The target is the archaeal 30S ribosomal protein S17.

Target sequence: MMATCNDEKCFKHGSIKLRGGTIEGVVVSDKGRRTVIVERPLVKYISKYERSARRNSRIAAHNPDCIGAKEGDAVKISECRKLSRTKAWSVVEITKKAERGS

Starting nanobody, numbered sequentially: QVQLVESGGGSAQPGGSLRLSCAVSGSGFDALLMGWFRQAPGKQRELVARIYMSTGSANYADSVKGRFTISRDNGWNTVYLQSNSLKPEDSAVYYCNVLAYDYRPPSIEEYWGQGTQVTVSS

Structure prediction before any mutation:
Amino acid sequence: MMATCNDEKCFKHGSIKLRGGTIEGVVVSDKGRRTVIVERPLVKYISKYERSARRNSRIAAHNPDCIGAKEGDAVKISECRKLSRTKAWSVVEITKKAERGS
Amino acid sequence: QVQLVESGGGSAQPGGSLRLSCAVSGSGFDALLMGWFRQAPGKQRELVARIYMSTGSANYADSVKGRFTISRDNGWNTVYLQSNSLKPEDSAVYYCNVLAYDYRPPSIEEYWGQGTQVTVSS
Repeated sequence: MMATCNDEKCFKHGSIKLRGGTIEGVVVSDKGRRTVIVERPLVKYISKYERSARRNSRIAAHNPDCIGAKEGDAVKISECRKLSRTKAWSVVEITKKAERGS
Repeated sequence: QVQLVESGGGSAQPGGSLRLSCAVSGSGFDALLMGWFRQAPGKQRELVARIYMSTGSANYADSVKGRFTISRDNGWNTVYLQSNSLKPEDSAVYYCNVLAYDYRPPSIEEYWGQGTQVTVSS
């Protein structure tokens, strides 16, 4: 049985085209419908008046049902056209599936 | 290069406690998710506990809930597993695991410690 989805915004089964390279991050929220929040670190280094500090970037990305990324997964995301005001990325692959604790 | 140093293993009596430590060192990465897995002889490696380094949110295997607590230090490079009410079934090699964001090249990479033995007498 092949996974299929009715998602118009799926890059495999719908009409959304991806715009090139991917970035990786960890899913920190999967609570939105077909939407995940992906986190990756961002180090900001500003001249001698501010020190480098650990900061994390959070990116809203479309989560096609056929991929189904969940909180804790490492994923690759790719840029696409705006799907909503805050969402212009799509999950393209789960690179490390979180091991389940019951 | 990422390096993991585990410590705190050893022997305990049933009902006893051990505190495991895992320190991550090196440059060019941030640890995103750290945790502990264990493997008893003849069994598959299993998750014990993990913690999101950014939030401190933790997950536990059902077999250790209420007995084990995972925590992180303020520097976000060391995690601890406080293992209380130990049972003979907890005997295993405990492996530290890190899911890190490497910067050069940018990627999520998984790293494993060498393992530390925990033995709970029967």

All structures and effects on binding described here are computational predictions, not measurements.

The first design carries S54G in CDR2 and scores above the starting nanobody. Serine hydrogen-bonds to target E39, whereas glycine only grazes E39 and N56. Elsewhere, binder Y103 gains packing against target K44. Extra room or backbone freedom may be worth more here than the hydrogen bond. This design becomes the parent.

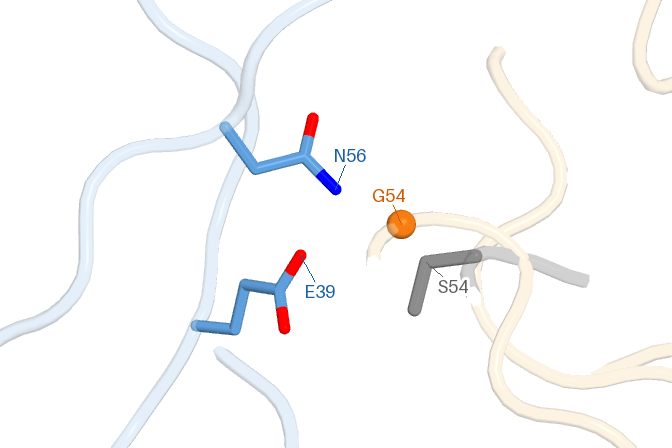
S54G beside target E39 and N56, with the old side chain in gray, the new in orange and target residues in blue. These views use one predicted model apiece and draw its polar contacts as dashes; some don't hold up in repeat predictions, and the text doesn't count them.

Y103D and S107Y, both in CDR3, are together predicted to impair binding severely. In the parent, Y103 rests on target P41 and K44, while S107 lies at the edge of E24. The variant cannot be placed reliably. Losing an aromatic face over proline is a plausible cause, though the added bulk at 107 could also matter.

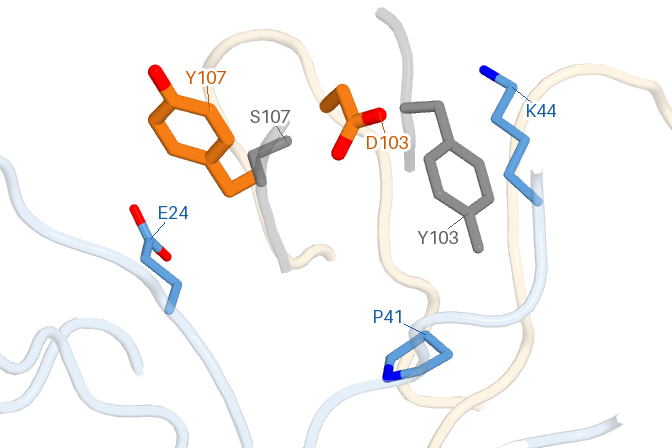
Y103D and S107Y with target E24, P41 and K44.

With I108G in CDR3, the design scores far below the parent. Isoleucine covers target E24, G25, V26 and A74, and its backbone hydrogen-bonds to E24. No dependable complex emerges with glycine, which probably leaves this patch uncovered and loosens the loop.

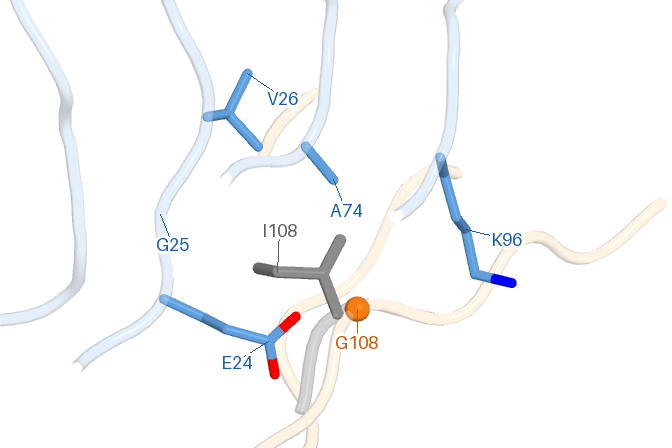
I108G laid onto the parent's pose, with target E24, G25, V26, A74 and K96.

The CDR3 pair L99R and P106D is predicted to improve binding. Leucine packs against target V26; arginine instead hydrogen-bonds to the backbone of target G72, K96 and K97 and lies along K96 and A98. Position 106 only brushes target E24 before and after. Binder I108 gains a backbone hydrogen bond to target K96, while binder Y103 and E110 lose their packing on K44 and K96, respectively. Arginine suits backbone carbonyls and is the likelier contributor, though it is not tested alone. Both mutations are kept.

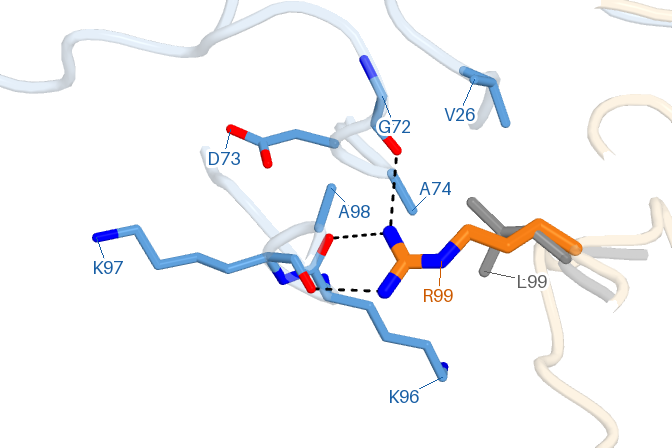
L99R with target V26, G72, D73, A74 and K96 to A98.

L32A, in CDR1, is predicted to be very harmful. Leucine sits against target V26 and P41, and with alanine the binding mode becomes uncertain. A methyl group is presumably too short to reach across these nonpolar residues.

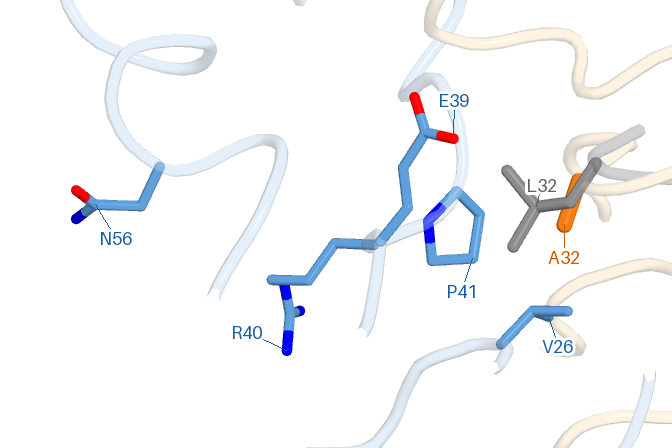
L32A with target V26, E39, R40, P41 and N56.

Combining L32F with T55I in CDR2 gives a design that scores well below the parent. The mutations replace the leucine on target V26 and P41 and a threonine that skims E39 and R58, and no reliable pose results. Alongside L32A, this suggests that position 32 needs leucine's size and shape, but T55I may share the responsibility.

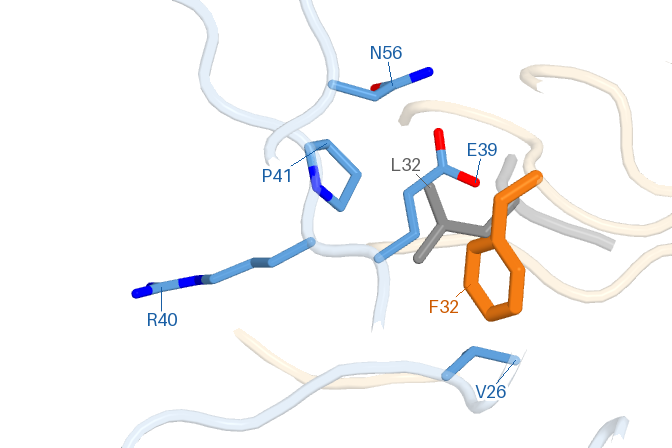
L32F with target V26, E39, R40, P41 and N56.

E109D in CDR3 is predicted to impair binding sharply. Both glutamate and the shorter aspartate form a salt bridge with target K96, so the contacts do not explain the drop.

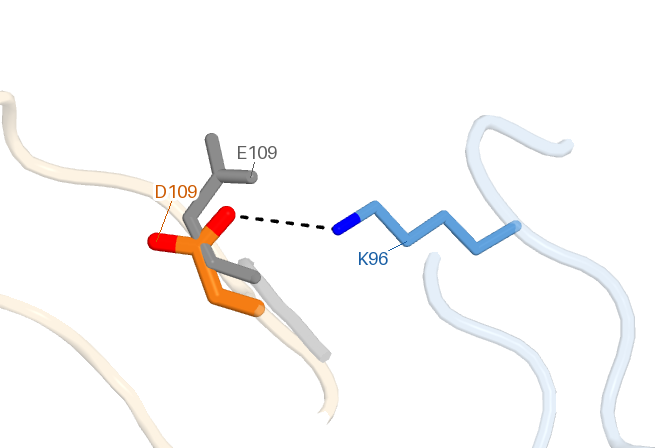
E109D with target K96.

G54S, which restores the original serine, scores below the parent. The hydrogen bond to target E39 returns in place of glycine's faint contact with E39 and N56. As in the first design, the predictions prefer glycine despite the extra bond that serine makes.

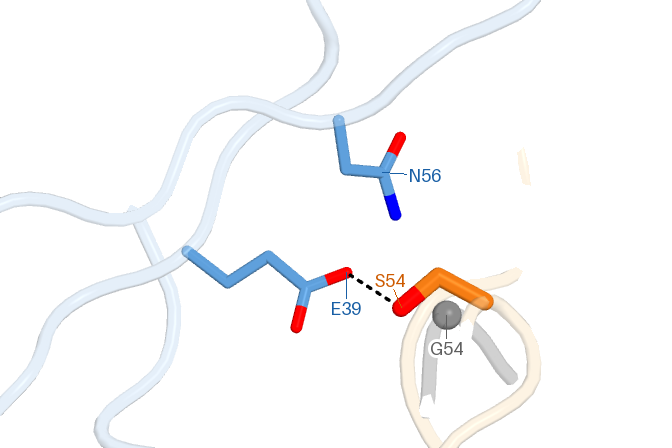
G54S with target E39 and N56.

S57R in CDR2 is predicted to be helpful. Serine has no lasting contact with the target, while the longer arginine forms a salt bridge with target E71, which apparently outweighs its closeness to the positive K31. Binder framework residue W76 also gains a backbone hydrogen bond to target R54 and packing on N56. The mutation is carried forward.

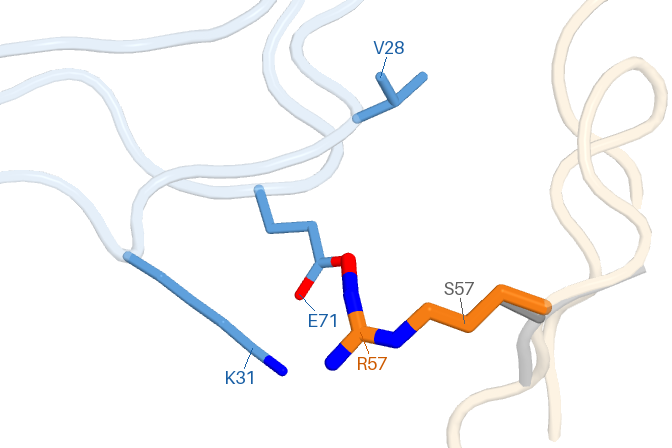
S57R with target V28, K31 and E71.

A design with Y52G in CDR2 and R99Y in CDR3 scores far below the parent. Binder Y52 lies on target V28, E71 and G72 and hydrogen-bonds to the G72 backbone, while R99 bonds to the backbone of G72, K96 and K97. Changing both leaves no trustworthy pose, perhaps because the binder loses two of its holds around target G72 at once.

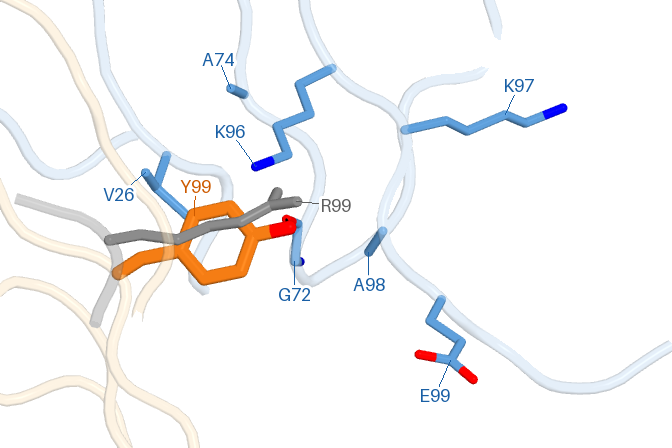
R99Y with target V26, G72, A74 and K96 to E99.

F29D in CDR1 and N59M in CDR2 are jointly predicted to be harmful. The backbone hydrogen bond from position 29 moves from target R51 to R54, and position 59 stays at the fringe of E71. Binder L32 gains packing on target R40, but binder D30 loses its salt bridge to R54, and Y52 loses both its bond and its packing with G72. These indirect losses may explain the result, which cannot be assigned to either mutation.

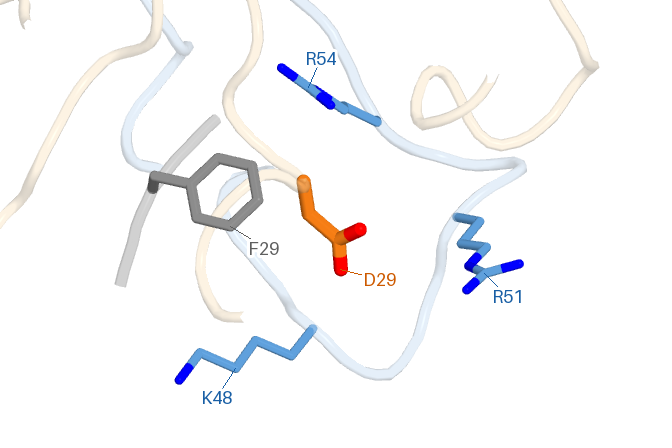
F29D with target K48, R51 and R54, the parent laid onto the new pose.

The CDR1 mutation L33K scores far below the parent. Leucine packs against target G72, and the lysine variant finds no convincing position on the target. A glycine leaves its backbone exposed to close packing, which probably suits a nonpolar side chain better than a charged one.

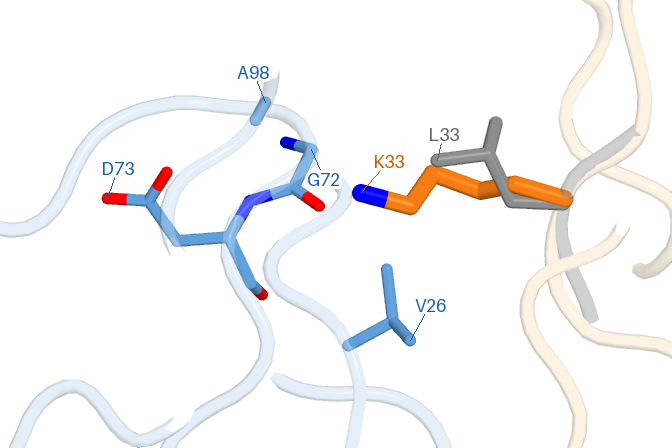
L33K laid onto the parent's pose, with target V26, G72, D73 and A98.

Pairing L33N with I108N is predicted to impair binding greatly. Polar amides replace the leucine on target G72 and the isoleucine on E24, G25, V26 and A74, and the complex is no longer modelled with confidence. Either could be responsible, since both positions are also sensitive to single mutations that remove a branched nonpolar side chain.

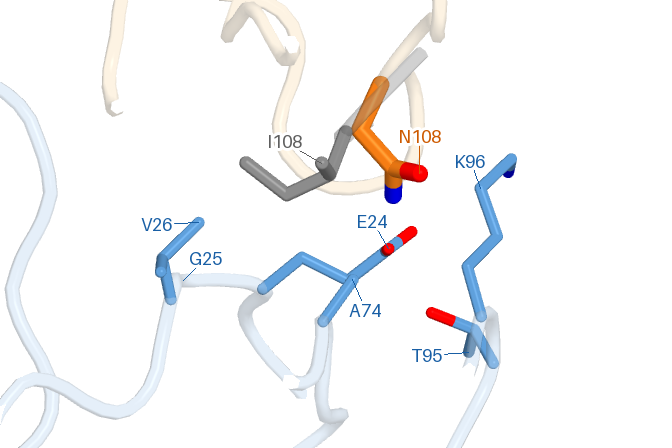
I108N laid onto the parent's pose, with target E24, G25, V26, A74, T95 and K96.

Y52F together with I108V scores above the parent. Phenylalanine keeps the packing on target V28, E71 and G72 without the hydrogen bond to G72. Valine retains isoleucine's packing and its backbone bonds to target E24 and K96. Binder R50 exchanges a bond to the target E99 backbone for a salt bridge with E71. Binder R57 bonds to the target V28 backbone and is no longer close to K31, while W76 loses contact with N56. The gain may come from this resettling of CDR2, though neither mutation is isolated. The design becomes the parent.

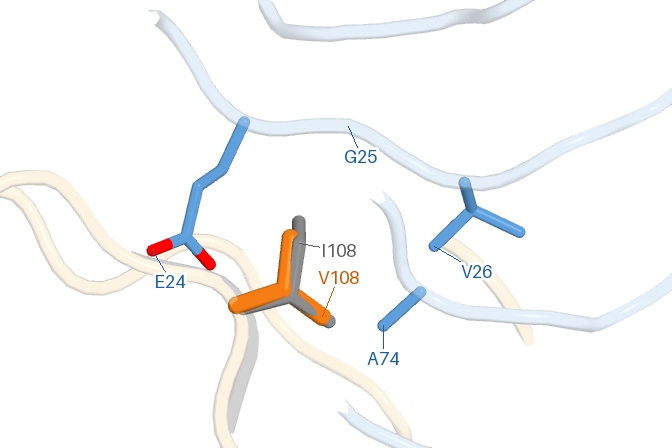
I108V with target E24, G25, V26 and A74.

R99Y, now paired with S107M, is predicted to impair binding. Tyrosine packs on target V26, A74 and K96 but makes none of arginine's hydrogen bonds to the target backbone. Methionine leans on target E24, which serine only grazes, and binder R50 loses its salt bridge with E71. The added packing seems not to repay the lost polar contacts. Because a pose survives here, Y52G probably contributes to the larger drop seen earlier with R99Y.

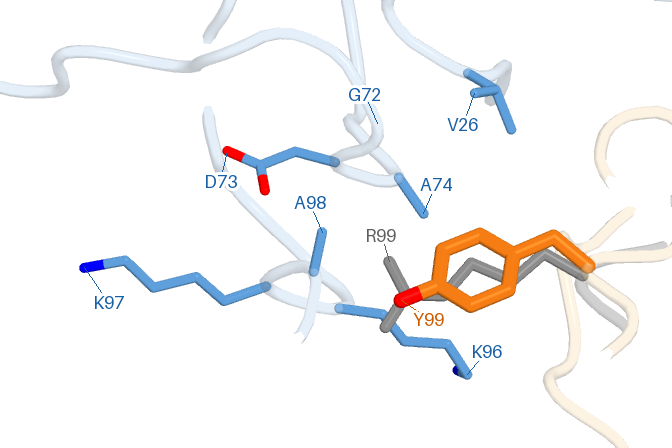
R99Y with target V26, G72, D73, A74 and K96 to A98.

G54R is predicted to be strongly harmful. Glycine sits lightly beside target E39 and N56, and arginine yields no credible pose despite the acidic residue nearby. With serine also scoring below glycine, this turn of CDR2 likely needs either the space or the flexibility that glycine provides.

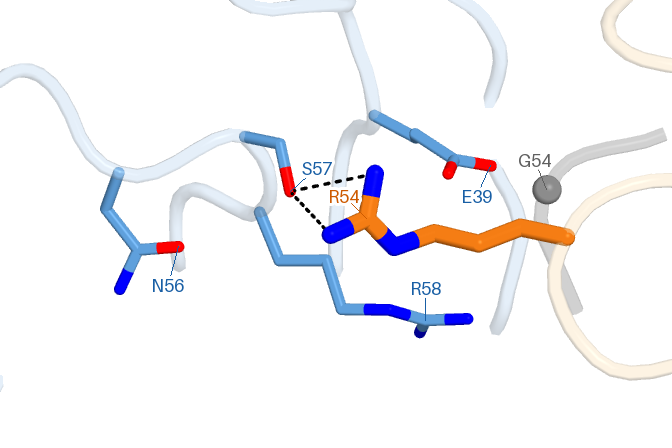
G54R with target E39, N56, S57 and R58.

The best design carries Y52F, S54G, S57R, L99R, P106D and I108V. It scores far above the starting nanobody, and its interface is predicted with moderate confidence.

Final sequence: QVQLVESGGGSAQPGGSLRLSCAVSGSGFDALLMGWFRQAPGKQRELVARIFMGTGRANYADSVKGRFTISRDNGWNTVYLQSNSLKPEDSAVYYCNVRAYDYRPDSVEEYWGQGTQVTVSS

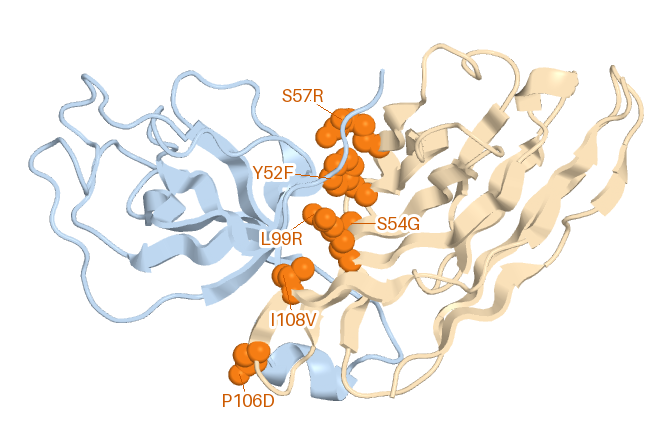
The whole final complex, with the target pale blue, the binder pale orange and side chains that differ from the start as orange spheres.

Against this target, the predictions favor a nonpolar core of contacts: binder L32 on target V26 and P41, L33 on G72, an aromatic ring at 52 over V28, E71 and G72, and valine or isoleucine at 108 on E24 to V26 and A74. Binder Y101 and Y103 add aromatic packing on target P41. Around this core, they favor long polar side chains: arginine at 99 for the target backbone at G72, K96 and K97, arginine at 57 joining R50 on target E71, and glutamate at 109 for target K96. Binder D30 pairs with target R54, and position 54 of the binder does best as glycine.

The predictions argue against shrinking the core residues to alanine or glycine, making them polar or charged, shortening binder E109, or adding a side chain at binder position 54. Designs with phenylalanine at 32, tyrosine at 99 or aspartate at 103 also score below their parents, although each of these is tried only alongside another mutation.